# Mutating a nanobody against an Enterococcus DUF2969 family protein

The target is a DUF2969 family protein from Enterococcus.

Target sequence: MAKKNKDIQVQIQDAQKQVNGKTIEVIQLVIGKKIIGELIPDGKNFQIFVDGNSLGAAKSLDDGIEAVIRNWNLHD

Starting nanobody sequence: EVQLLESGGGEVQPGGSLRLSCAASGFTVSTSMMSWYRQAPGKQREWVSTIYGDSYTDYAESVKGRFTISRDNAKNTLYLQMSSLRAEDTAVYYCAKLSSITISGGHWHWSKVYWGQGTLVTVKP

Computed backbone of the complex, before any changes:
């Protein structure tokens, strides 16, 4: 059962956000104009956020991307 | 226009060191996801190391402790410092900018990657 039959392009874009007066780097995954998830490097891990909600941490960039894509597939 | 120009390859004895450079133009290295890949003769291209932002670096298990990825923001240049080189490190090394992925059939892959032309590293027997 295929939920999506067409290739979907996801842009990887850099953003900087001010959090408590500190600039943090954020990796944004974007489909069209919608940010479908964000990854924030934290040591060797990545904190995963979707719509401002934490989905936990990933132990690699690839795992973080996978988690965002899995969340997108389940909720969009 | 995105351009990546690698340099610093050459011949080296086992146990030796080299520093590879990748001069970038058309984008800013310090705010990009940058990687080194390598391809040995007759083998598939393999990931070596990635750097993003100020704090994220990661390495393939086969090079951990021996290779260090870094950048110089003023020169917009990516580096790979290679130490304790071994014969199996012989390969063409490629600088890469990782920009987008494609989701296809429930799977994903990097689909917009800008590559340099490569620089050859030969570790003599």
């Amino acid at each position: 059962m295929a939920k999506k039959n067409k290739d979907i392009q996801v842009q990887i874009q850099d953003a900087q956000k001010q959090v408590n007066g500190k600039t943090i780097e954020v990796i944004q995954l974007v489909i069209g104009k919608k940010i479908i998830g964000e990854l924030i490097p934290d040591g060797k891990n990545f904190q995963i956020f979707v719509d401002g909600n934490s989905l936990g941490a990933a132990k690699s960039l690839d795992d973080g991307i996978e988690a965002v894509i899995r969340n997108w597939n389940l909720h969009d | 226009e995105v351009q990546l120009l690698e340099s610093g390859g050459g011949e080296v004895q086992p146990g030796g060191s080299l520093r590879l450079s990748c001069a970038a133009s058309g984008f800013t290295v310090s705010t990009s996801m940058m990687s080194w890949y390598r391809q040995a003769p007759g083998k598939q291209r393999e990931w070596v190391s990635t750097i993003y932002g100020d704090s994220y670096t990661d390495y393939a298990e086969s090079v951990k402790g021996r290779f260090t990825i870094s950048r110089d923001n003023a020169k917009n240049t990516l580096y790979l410092q290679m130490s304790s080189l071994r014969a199996e490190d012989t390969a063409v090394y490629y600088c890469a900018k990782l920009s987008s992925i494609t989701i296809s059939g429930g799977h994903w892959h990097w689909s917009k990657v800008y590559w340099g032309q490569g620089t050859l590293v030969t570790v003599k027997p």

All structures and binding effects described here are computed predictions, not measurements.

## Step 1: S99L

The CDR3 mutation S99L leaves predicted affinity about where it is in the starting design. With either serine or leucine, the binder's backbone hydrogen-bonds to the backbone of target I12, a bond that needs no particular side chain. The starting design remains the reference, the best design so far, on which each new variant is built and judged.

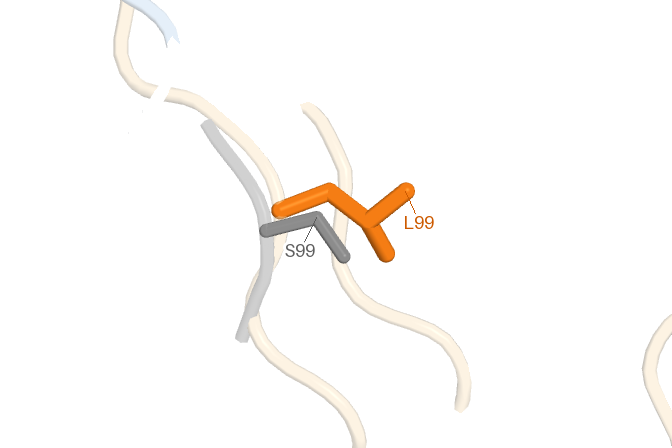
S99L is shown with the old side chain in gray and the new in orange; target residues, blue in other close-ups, are too distant to be drawn. Only one of the repeated predictions is pictured each time, with dashes for its possible hydrogen bonds; the discussion ignores those that don't recur across predictions.

## Step 2: M33L and Y52F

With M33L in CDR1 and Y52F in CDR2, predicted affinity rises sharply. Binder M33 lies against target I27 and L61, while the shorter leucine keeps only L61. Binder Y52 hydrogen-bonds to target D14 and the V26 backbone. Phenylalanine gives up those bonds, yet still rests against target D14, I27 and P41, and now also against E25 and V26.

A partly buried hydroxyl may cost more in lost hydration than its bonds repay, but neither mutation is tested alone, so the credit cannot be divided. Both enter the reference.

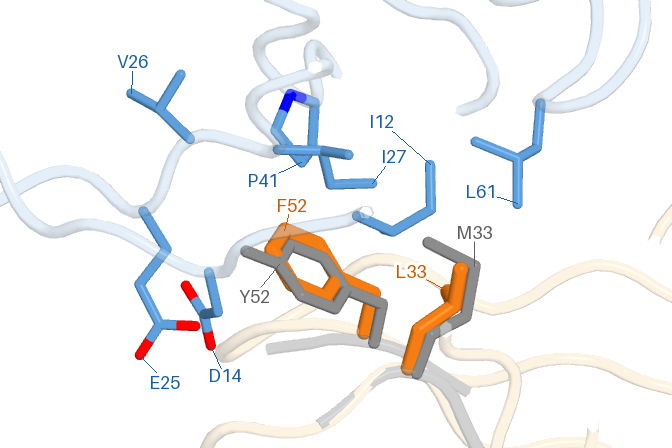
M33L and Y52F are shown with target I12, D14, E25, V26, I27, P41 and L61.

## Step 3: Y56E and D58Y

Together, the CDR2 mutations Y56E and D58Y are predicted to destabilize the complex greatly. The ring of binder Y56 sits against target P41 and F46, whereas glutamate meets target K44 instead. Binder D58 has no steady partner, and tyrosine there only grazes target S60. Binder F52 also shifts toward target F46 and L61. Losing the ring at 56 is a plausible cause, though this pair cannot establish it.

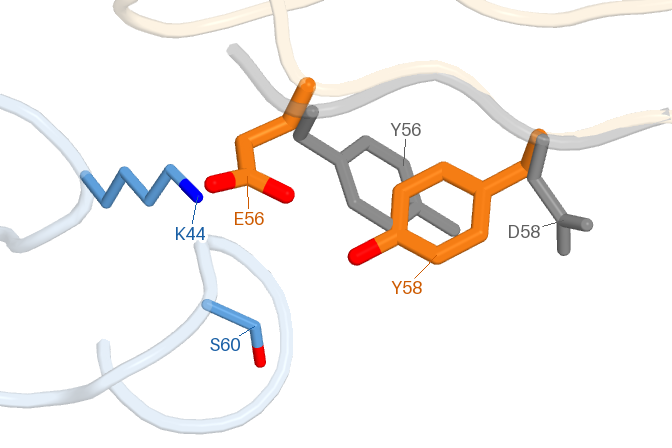
Y56E and D58Y appear with target K44 and S60, with the old binder superimposed on the new pose.

## Step 4: T102R

In CDR3, T102R underperforms the reference in silico. Threonine touches target D7 and hydrogen-bonds to target Q9. Arginine does both and adds a salt bridge to D7, though it packs less against Q9. The contacts do not readily explain the loss; restraining a long, flexible side chain may cost more than the bridge returns.

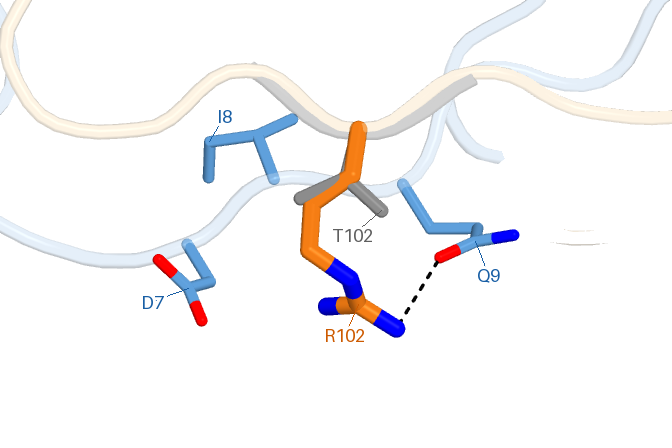
T102R is shown beside target D7, I8 and Q9.

## Step 5: S100H and S111E

Combining S100H and S111E in CDR3 makes predicted affinity fall steeply. Binder S100 hydrogen-bonds to target Q11, whereas histidine simply leans against it. Binder residue 111 only brushes target Q9, before and after. The lost bond, the added bulk or the new charge could each contribute.

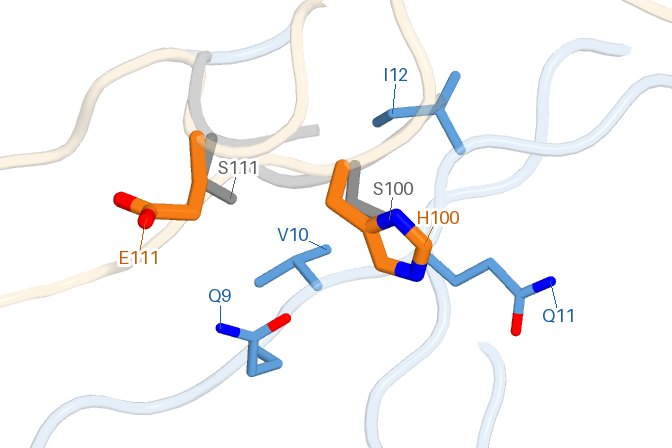
S100H and S111E appear alongside target Q9, V10, Q11 and I12.

## Step 6: Y56A and I103T

Y56A in CDR2 with I103T in CDR3 is predicted to be very harmful. The variant cannot be placed reliably on the target, so only the old contacts can guide us. Binder Y56 covers target P41 and F46. Binder I103 pairs its backbone with target I8 and nestles against target V10, I69 and W72. Both mutations remove nonpolar surface, probably weakening separate hydrophobic patches at once.

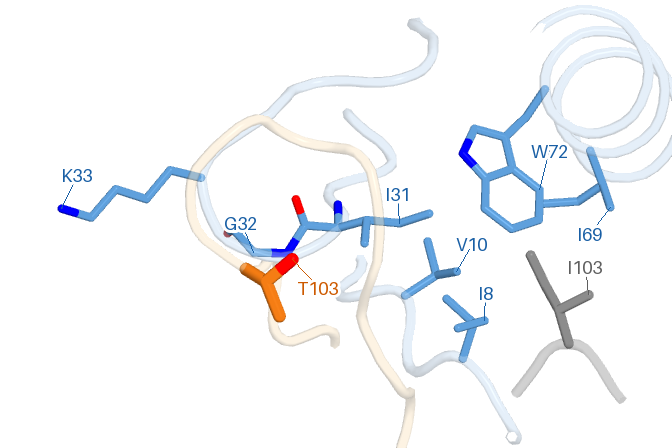
I103T is shown near target I8, V10, I69 and W72, with the variant superimposed on the earlier design's pose.

## Step 7: Y56E

On its own, Y56E underperforms by a wide margin in silico. Glutamate still reaches target P41 but loses F46, and binder L33 loses its contact with target L61. This mutation is therefore enough for a large loss without the D58Y of step 3. A carboxylate is presumably a poor substitute for a ring on this nonpolar surface.

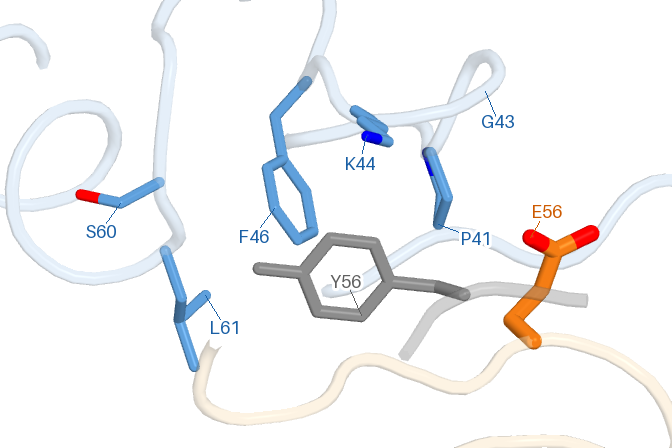
Y56E is shown with target P41, G43, K44, F46, S60 and L61.

## Step 8: Y56R

Y56R puts the opposite charge at the same position, and predicted affinity falls far below the reference. Arginine retains target P41 and F46 and adds a hydrogen bond to the target G43 backbone. Meanwhile, binder F52 trades target D14, E25 and V26 for F46. Since either charge fares badly, the site likely prefers an uncharged ring.

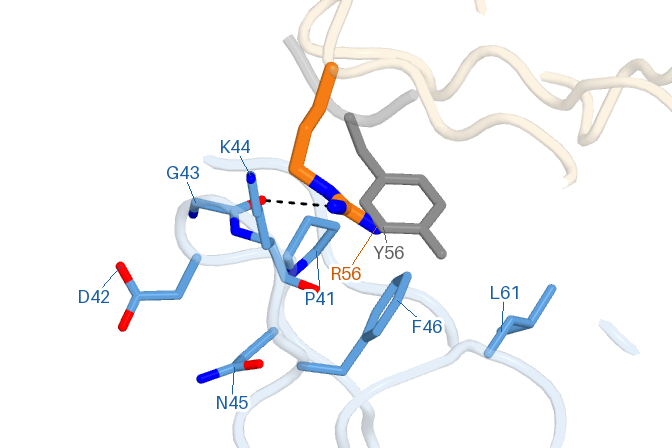
Y56R appears among target residues including P41, G43, K44 and F46.

## Step 9: G53K

The CDR2 mutation G53K is predicted to be harmful. Glycine makes only glancing contact with target E25, while lysine forms salt bridges with target D14 and E25, and binder F52 loses its contact with E25. The attractive new contacts do not account for the result. Glycine may allow a loop shape that lysine strains.

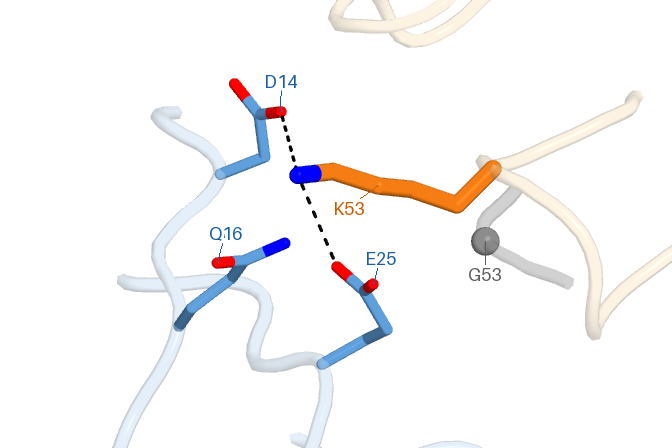
G53K is shown with target D14, Q16 and E25.

## Step 10: L33F

In CDR1, L33F is predicted to destabilize the complex severely. Leucine touches target L61, and phenylalanine extends to target I12 and I27 as well. Elsewhere, however, binder Y56, S100 and I101 lose their respective interactions with target P41, Q11 and I69. The rigid ring seems too bulky here, gaining local contact by unsettling the rest. The reference is still the design from step 2.

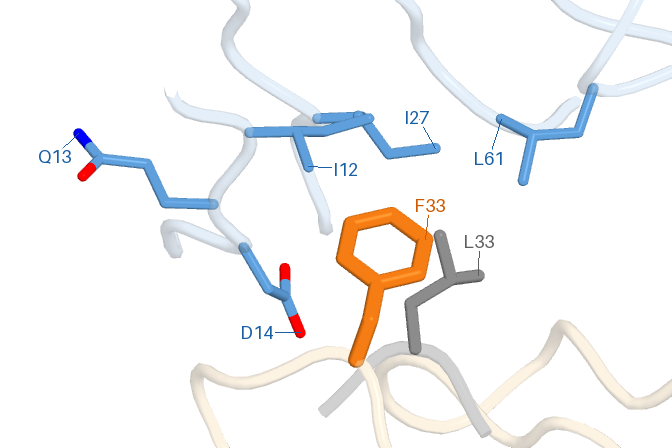
L33F appears with target I12, Q13, D14, I27 and L61.

## Step 11: S99L

S99L, now made alongside L33 and F52, outperforms the reference in silico. Its backbone bond to target I12 is unchanged, and the differences lie elsewhere. Binder L33 gains target I27, binder K97 forms a salt bridge with target D14, and binder Y56 leaves target P41 and hydrogen-bonds to the target L61 backbone. Binder S100 loses its bond to target Q11.

Leucine may act indirectly, by adjusting how the loops sit. The same mutation is neutral in step 1, so its effect appears to depend on the surrounding sequence. S99L joins the reference.

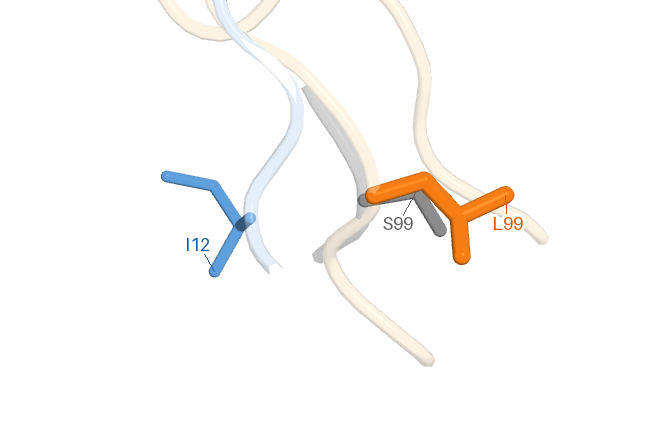
S99L is shown next to target I12.

## Step 12: Y56F

In CDR2, Y56F is predicted to be harmless, with no clear gain. Phenylalanine lies against target K44 and F46 just as tyrosine now does, but cannot hydrogen-bond to the target L61 backbone. Read with steps 7 and 8, this suggests that the ring matters and the hydroxyl is dispensable. The reference keeps Y56.

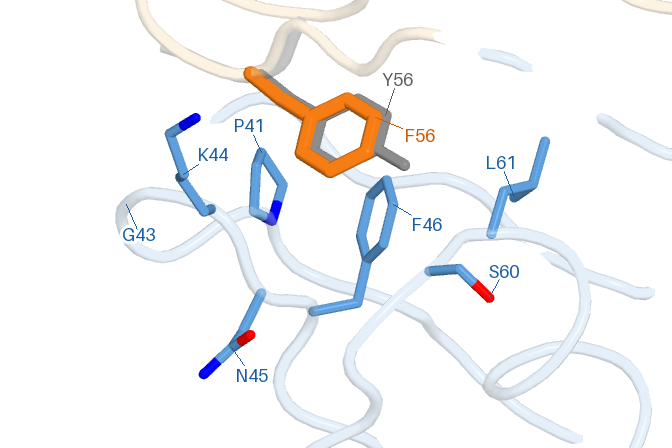
Y56F appears among target residues including P41, K44, F46 and L61.

## Step 13: S104Y and G105F

When S104Y and G105F are made together in CDR3, predicted affinity falls. Serine's hydrogen bond to target D7 gives way to simple contact from tyrosine. Binder G105 has no steady partner, and phenylalanine only skims target N5. The rings probably bury too little to offset the lost bond or the lost flexibility, though their separate effects are unknown.

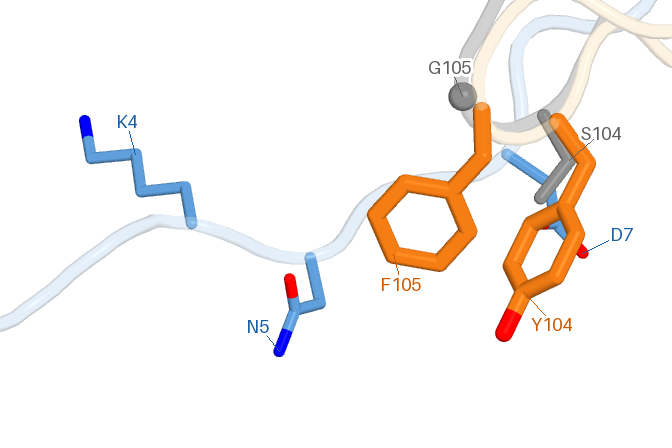
S104Y and G105F are shown with target K4, N5 and D7.

## Step 14: I101R and T102R

The CDR3 pair I101R and T102R is predicted to be highly harmful. No trustworthy model of the complex emerges. In the reference, binder I101 sits against the hydrophobic target residues V10 and I69, where a charge would be hard to bury, while binder T102 faces target D7 and Q9. Because T102R is already unfavorable in step 4, the whole loss cannot be assigned to I101R.

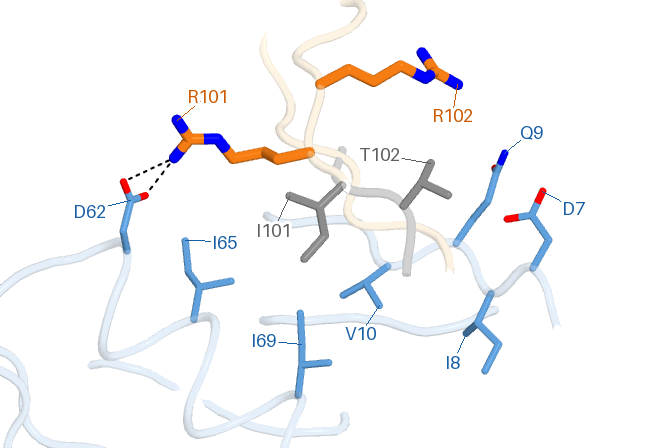
I101R and T102R appear with target residues including D7, Q9, V10 and I69.

## Step 15: I101G

I101G removes the side chain altogether and underperforms in silico. The backbone hydrogen bond to target V10 survives, but the nonpolar contacts with target V10 and I69 disappear. Backbone pairing thus seems to be only part of this position's contribution. Isoleucine also buries hydrophobic surface and may help hold the strand extended. The reference keeps I101.

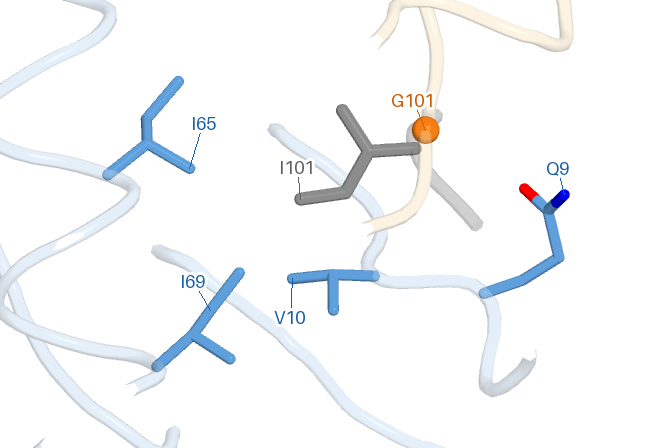
I101G is shown with target Q9, V10, I65 and I69.

## Step 16: W110R

The CDR3 mutation W110R is predicted to stabilize the complex. Tryptophan rests on target I12 and I65. Arginine gives up these contacts for a salt bridge with D62 on the target's helix, while binder L98 comes into contact with target I12. The gain plausibly comes from matching an acidic residue while another side chain covers part of the vacated surface. W110R is carried forward.

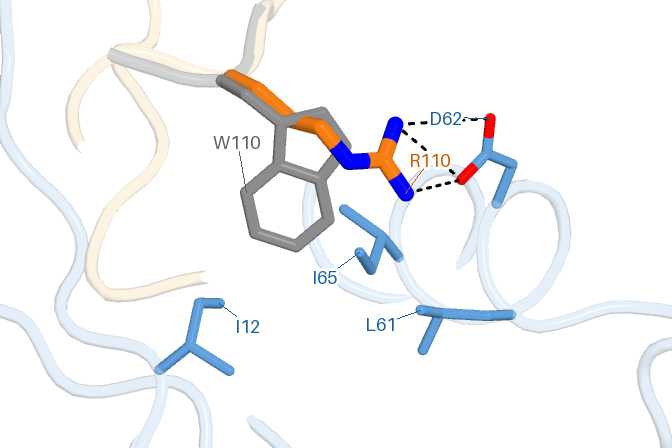
W110R appears with target I12, L61, D62 and I65.

## The resulting design: M33L, Y52F, S99L and W110R

The best design of the series carries these four mutations. It far outperforms the start in silico, and its interface is modelled with confidence.

Final sequence: EVQLLESGGGEVQPGGSLRLSCAASGFTVSTSLMSWYRQAPGKQREWVSTIFGDSYTDYAESVKGRFTISRDNAKNTLYLQMSSLRAEDTAVYYCAKLLSITISGGHWHRSKVYWGQGTLVTVKP

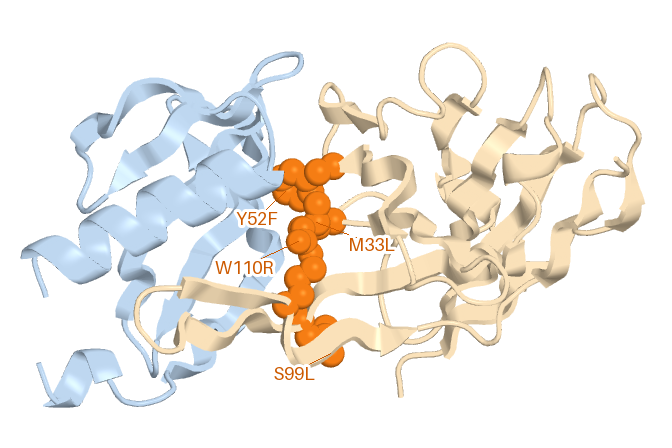
The whole final complex shows the target in pale blue and the binder in pale orange, with the side chains changed by M33L, Y52F, S99L and W110R as orange spheres.

## What this target wants from a binder

The predictions favor a CDR3 that pairs with the target's strand, joining the backbones of binder 99, 101 and 103 to target I12, V10 and I8. Isoleucines at 101 and 103 cover the hydrophobic surface around target V10 and I69. Small polar residues appear to suit binder 100, 102 and 104, although only 102 is tested alone. Along the target's helix, binder R110 pairs with D62, and binder W108, never varied, lies against I65 and hydrogen-bonds to E66.

In the other loops, the predictions favor binder L33 together with F52, and in that setting leucine at 99 helps too. Binder position 56 does best with an uncharged aromatic ring, tyrosine or phenylalanine, against target F46.

They disfavor charge at binder 56, phenylalanine at 33, lysine at 53, glycine at 101, arginine at 102, and paired aromatic rings at 104 and 105. A new salt bridge is not enough to justify a mutation: it accompanies a predicted gain at 110, but predicted losses at 53 and 102.